# Varying a minibinder against a cyanobacterial sulfotransferase

A protein surface rich in charged side chains is already well served by water. A binder must replace that water with suitable partners, a delicate task when acids and bases sit side by side. Such is the site on this target, a sulfotransferase family protein from Cyanobacteriota.

The target sequence: MTNISTYSPQPNRKKMVFGCGLSRTGNKSLGRALKILGYNQIKYPESIDELGTVYDAAVDITVIAWLDELDTKFPDAKWILTVREMEQWLKSCESWFNRSLDNYSPEKQLYMLEIRRQVYGTEKFSREIWQDIYRHNFDRVVTKFSGEEDRLLIFNICQGESWSKLCKFLGKTIPDTPFPSIV

The starting 90-residue minibinder: MAKEKVTEKDLAEFEKFIRKELKKFKKKSKGMTKREARRFAAKVIKEYEKKIEKILKKALPGASKKNFLRSKRIVDRLMYRMFGAYVNKL

Backbone model:
């Protein structure tokens, strides 16, 4: 008679879920959706060390800043690239990136600016630079997962894509709760 | 000479070490698909994280836990980047 306690092999790879969209593409909505689906999700993680030990899902620009590192560390991860129509995205970014960071601690401000420099190449919003970064980031992600489309979902929350597409991708049952929309 | 963090010289030495191990990895992964190589790289990297930790404990014996973990994160990320760059080209 076999010992039934040994039929669940210890995972040697974490099945992580990463939202790799740029700022203002619905990261908050995605993060909340992942929490509803039962993930221990963090938005804007402070280090890679938190991922795979405490959290099994992460969103925001820190994830795209660490794209290659996270893909190497978590080879079975599923990736969700949130997207947005270019003009709507640029308007949202102009408003967002012109805001003061004074409500954050000095340490958090420095961290946020460092990540912005890594992702956008600058701290100050510029329409032309942001357009180029958006296109470059989209092409970079799509190219990285070429031939591995089962690992990548392109997800347009702002155009109404919601539970059906997300749950099909993740292999989850659609919850009774409405998809979280963030104002 | 109270060493709290890895120096640029330390990082150059870790880079040399990682290049050597990546060379071994390239030979062992010959003929693998991209997906197979990625999974193999993750296993190899997990073992090197342990080796890096041992080396850092010897190099930074008086460092605070916070500074030690920062140094480990920097070296681990260098390794992820270098292995990932190879696998992504497959």

All structures and effects on binding here are computed, with none tested experimentally. Each round alters the parent, meaning the best design so far.

## Round 1: Y80R

Binder Y80, on helix 3, rests against target E69, T72 and K73, hydrogen bonding to the latter two. According to the prediction, Y80R makes the binder worse at holding the target. No reliable bound arrangement emerges, suggesting that arginine cannot replace the ring's packing.

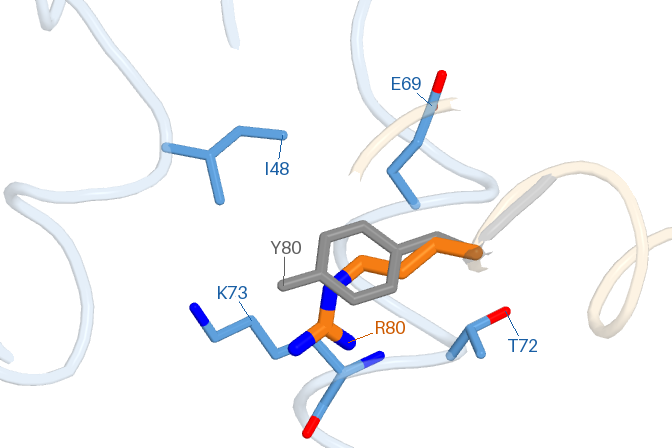
Y80R overlaid on the parent's pose, with the old side chain gray, the new one orange and target I48, E69, T72 and K73 blue. The close-ups each come from a single predicted structure, whose polar contacts are dashed; some don't hold up in repeat predictions, and the text doesn't count them.

## Round 2: K46H

Binder K46, on helix 2, has no consistent target partner. The K46H change leaves predicted affinity about the same, and the parent stays. The binder shifts and histidine meets target Q10 and P11, apparently for little net benefit.

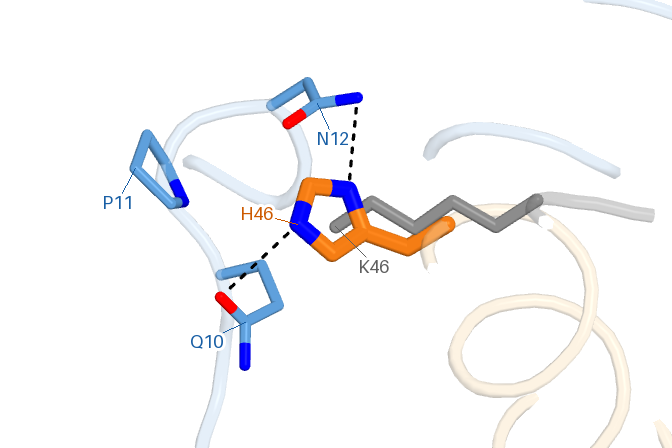
K46H with target Q10, P11 and N12.

## Round 3: Y80N

Asparagine replaces the binder tyrosine lying against target E69, T72 and K73. When Y80N enters the parent, predicted binding declines sharply. The binder's placement becomes uncertain, perhaps because a short amide lacks the ring's reach and breadth.

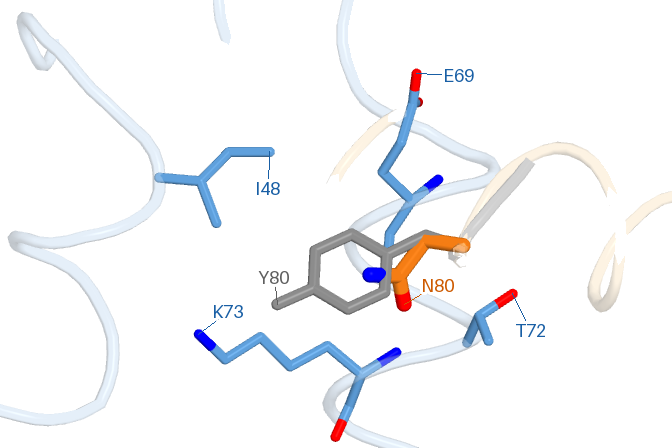
Y80N on the parent's pose, with target I48, E69, T72 and K73.

## Round 4: R39Y

Binder R39, on helix 2, touches target P75 and forms a salt bridge with target D76, although the target's positive R13 is close. R39Y is a large setback for modelled binding. No dependable complex results, so the salt bridge probably matters more than any relief from repulsion.

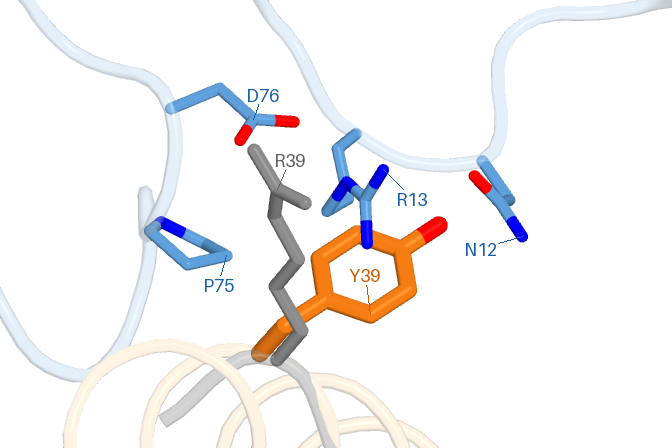
R39Y on the parent's pose, with target N12, R13, P75 and D76.

## Round 5: I45M

Binder I45, on helix 2, only grazes target T72. With I45M, predicted binding goes down steeply, and the binder has no convincing placement. So slight a contact does not explain the loss, though the longer methionine may crowd its surroundings.

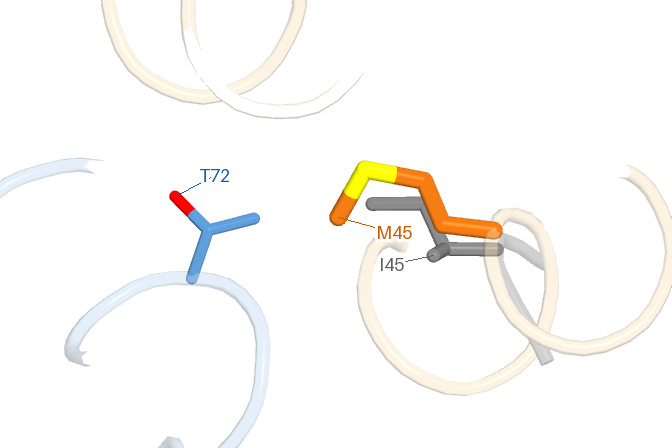
I45M with target T72.

## Round 6: N88R

Binder N88, on helix 3, hydrogen bonds to target K144. The prediction is that N88R makes the binder worse at holding the target. The new contacts are uncertain, but a positive charge beside that lysine could turn attraction into repulsion.

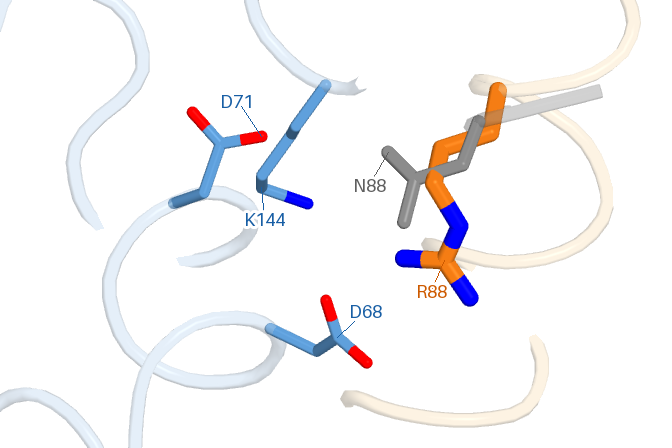
N88R with target D68, D71 and K144.

## Round 7: K43L/Y80Q

Binder K43, on helix 2, has no lasting target contact, while Y80 lies across target E69, T72 and K73. The K43L/Y80Q pair greatly decreases computed affinity and leaves the complex poorly defined. Losing the ring is a plausible cause, but this round alone cannot separate the changes.

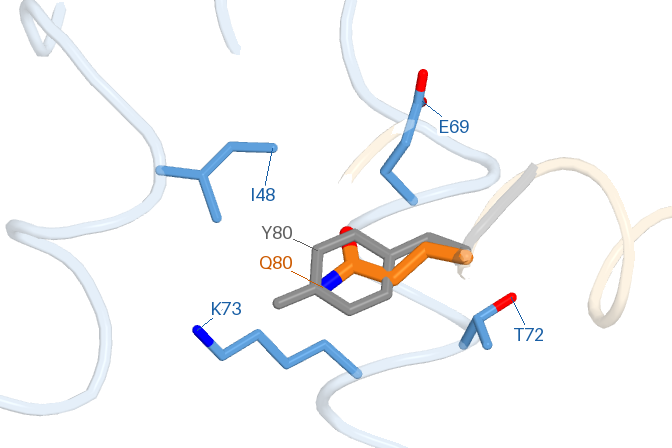
Y80Q from the paired variant on the parent's pose, with target I48, E69, T72 and K73.

## Round 8: Y80Q

Now Y80Q comes alone, replacing the same ring beside target E69, T72 and K73. When it enters the parent, predicted binding falls sharply, with no trustworthy placement. Y80Q is therefore damaging without K43L. Arginine, asparagine and glutamine can all hydrogen bond, so tyrosine's advantage probably lies in its aromatic surface.

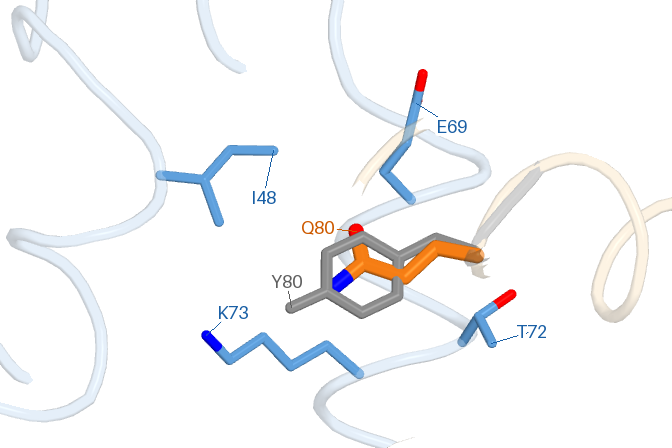
Y80Q on the parent's pose, with target I48, E69, T72 and K73.

## Round 9: R38K

Binder R38, on helix 2, pairs with target E148 and leans on target P75 and the like-charged R151. R38K is an improvement for predicted binding and is carried forward.

Lysine forms salt bridges with target D71 and E148, while binder R35 gains one with target D76. Target R151 remains near but is no longer pressed against the side chain. A compact charged group may fit better among these mixed charges.

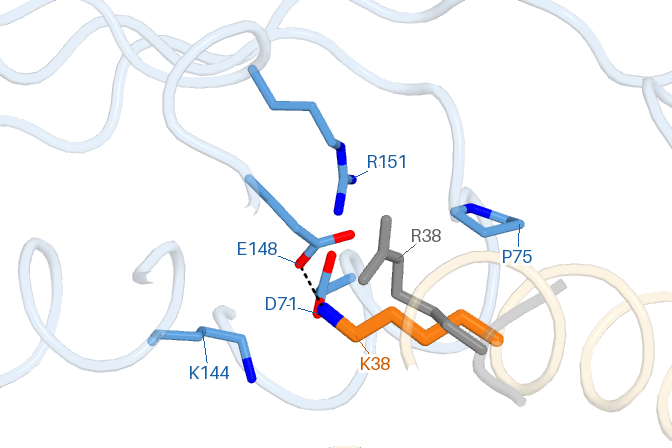
R38K with target D71, P75, K144, E148 and R151.

## Round 10: K43N

In the new parent, binder K43 touches target Y7 and Q10. With K43N, predicted binding stays roughly put, so the change is not kept. Asparagine hydrogen bonds to target Y7, but binder R73 loses its packing against target S47, and binder Y80 its backbone hydrogen bond with target T72. These effects may cancel.

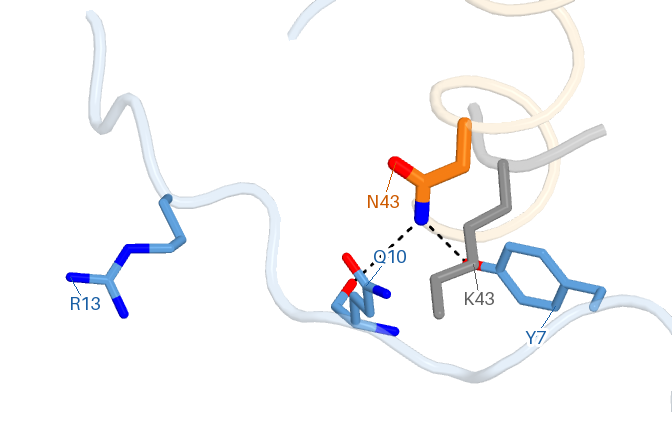
K43N with target Y7, Q10 and R13.

## Round 11: R73S

Binder R73, on helix 3, lies against target S47 and D49, forming a salt bridge with the latter. According to the prediction, R73S makes the binder far better at holding the target, and it joins R38K in the parent.

Serine still touches target S47, hydrogen bonds to the backbone of target I48 and makes a backbone hydrogen bond with target D49. Elsewhere, binder K66 pairs with target E46 and binder R70 meets target Y111, while binder R35 leaves target R151 and binder E49 nears the like-charged target D49. A small hydroxyl-bearing residue probably lets the helix settle closer, outweighing the lost salt bridge.

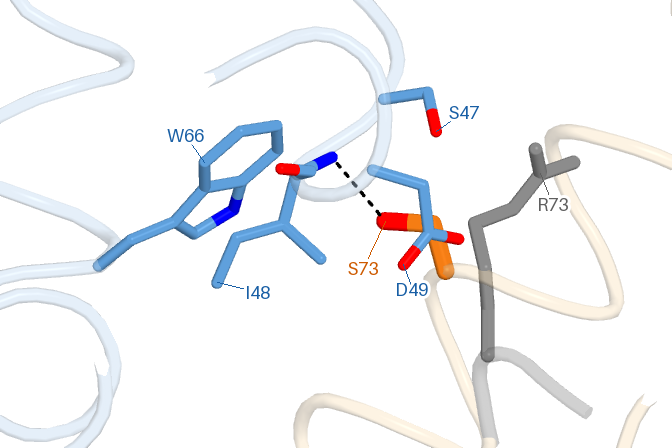
R73S with target S47, I48, D49 and W66.

## Round 12: K38Y

Binder K38 now pairs with target D71 and touches target P75, with target R151 nearby. The K38Y change greatly decreases predicted affinity. The binder docks differently, with tyrosine against target Y111 and E114, which suggests that the positive charge helps anchor the parent's arrangement.

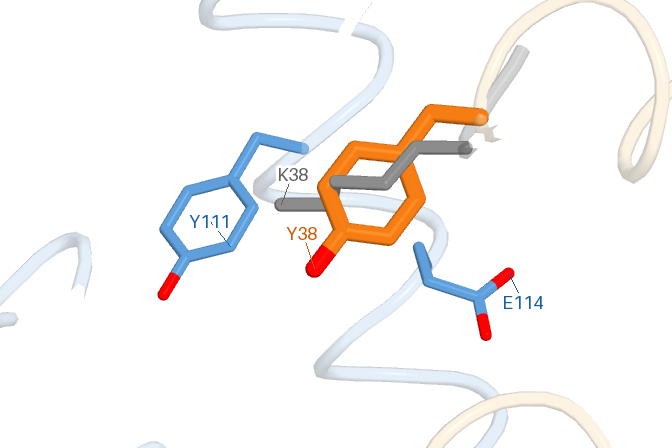
K38Y with target Y111 and E114, the parent overlaid on the new pose.

## Round 13: I45G/Y48L

On helix 2, binder I45 just brushes target T72, and binder Y48 has no regular target contact. When I45G/Y48L enters the parent, predicted binding improves, and both changes are kept.

Neither new residue steadily touches the target. Binder E49 gains a salt bridge with target K73, while binder K66, R70 and Y80 lose their respective contacts with target E46, Y111 and I48. Less bulk may let the helices settle differently, but neither change can be credited alone.

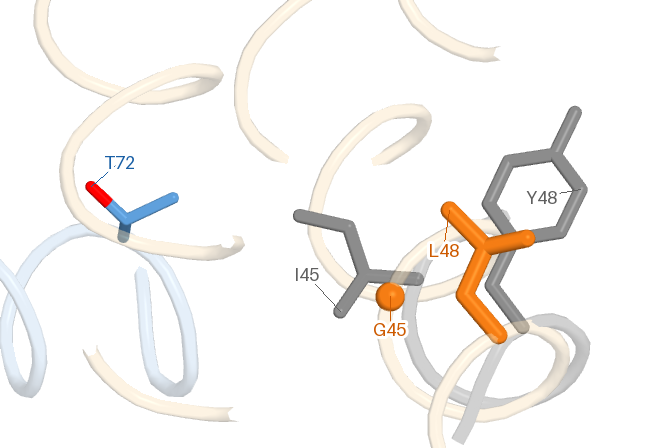
I45G/Y48L with target T72.

## Round 14: S73L/D76L

Binder S73 touches target S47 and bonds to the backbone of target I48, while binder D76, also on helix 3, sits near the like-charged target D49. S73L/D76L is a major setback for computed binding, leaving no credible docked structure. Leucine's bulk and missing hydroxyl at position 73 could outweigh any reduced repulsion, though either change may be responsible.

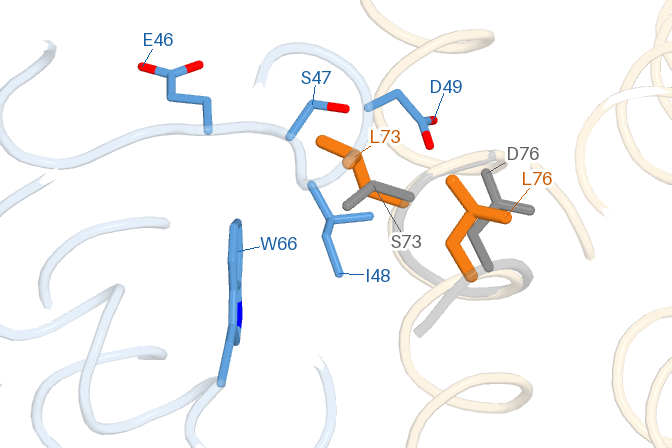
S73L/D76L on the parent's pose, with target E46, S47, I48, D49 and W66.

## Round 15: E49R

Binder E49, on helix 2, pairs with target K73 but also lies near the target's acidic D49. With E49R, predicted binding goes down sharply. The binder shifts, arginine pairs with target E123, and binder Y80 loses its backbone hydrogen bond with target T72. Reversing the charge likely removes an attraction that helps align the interface.

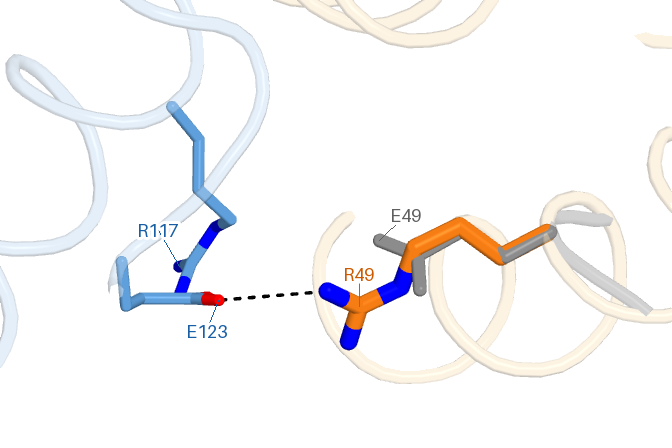
E49R with target R117 and E123, the parent overlaid on the new pose.

## The best design: R38K/I45G/Y48L/R73S

The variant from round 13 ranks highest, with a confidently modelled interface and far better predicted binding than the start.

Its sequence: MAKEKVTEKDLAEFEKFIRKELKKFKKKSKGMTKREAKRFAAKVGKELEKKIEKILKKALPGASKKNFLRSKSIVDRLMYRMFGAYVNKL

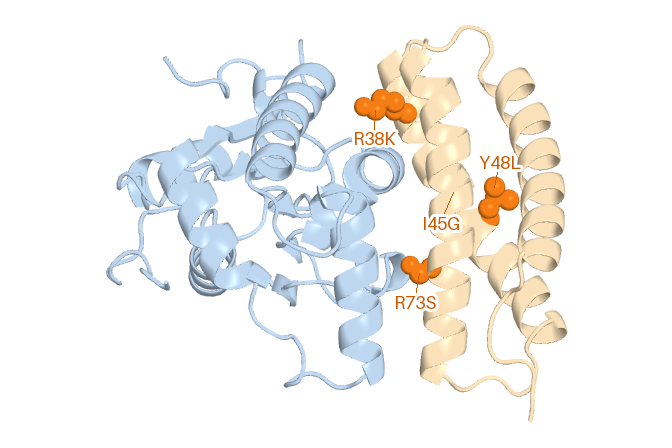
The whole final complex, with the target pale blue, the binder pale orange and side chains that differ from the start as orange spheres.

## What this target wants

The predictions favor positive side chains placed against the target's acids. On helix 2, binder R35, K38 and R39 engage the patch formed by target D71, D76 and E148, with lysine preferred at 38, while binder A42 rests on target P75. On helix 3, binder R70, K72 and R81 pair with target E46, D49 and E69, respectively. The matching is local: at binder position 49, which faces target K73, glutamate is favored over arginine.

Shape matters too. The models favor tyrosine at binder position 80, lying along the target helix that binder R77 also touches, and a small hydrogen-bonding serine at 73. Glycine at 45 and leucine at 48 are supported only as a pair.

The predictions argue against tyrosine at binder positions 38 or 39, methionine at 45, arginine at 49 or 88, leucines at 73 and 76 together, and nonaromatic polar replacements for Y80.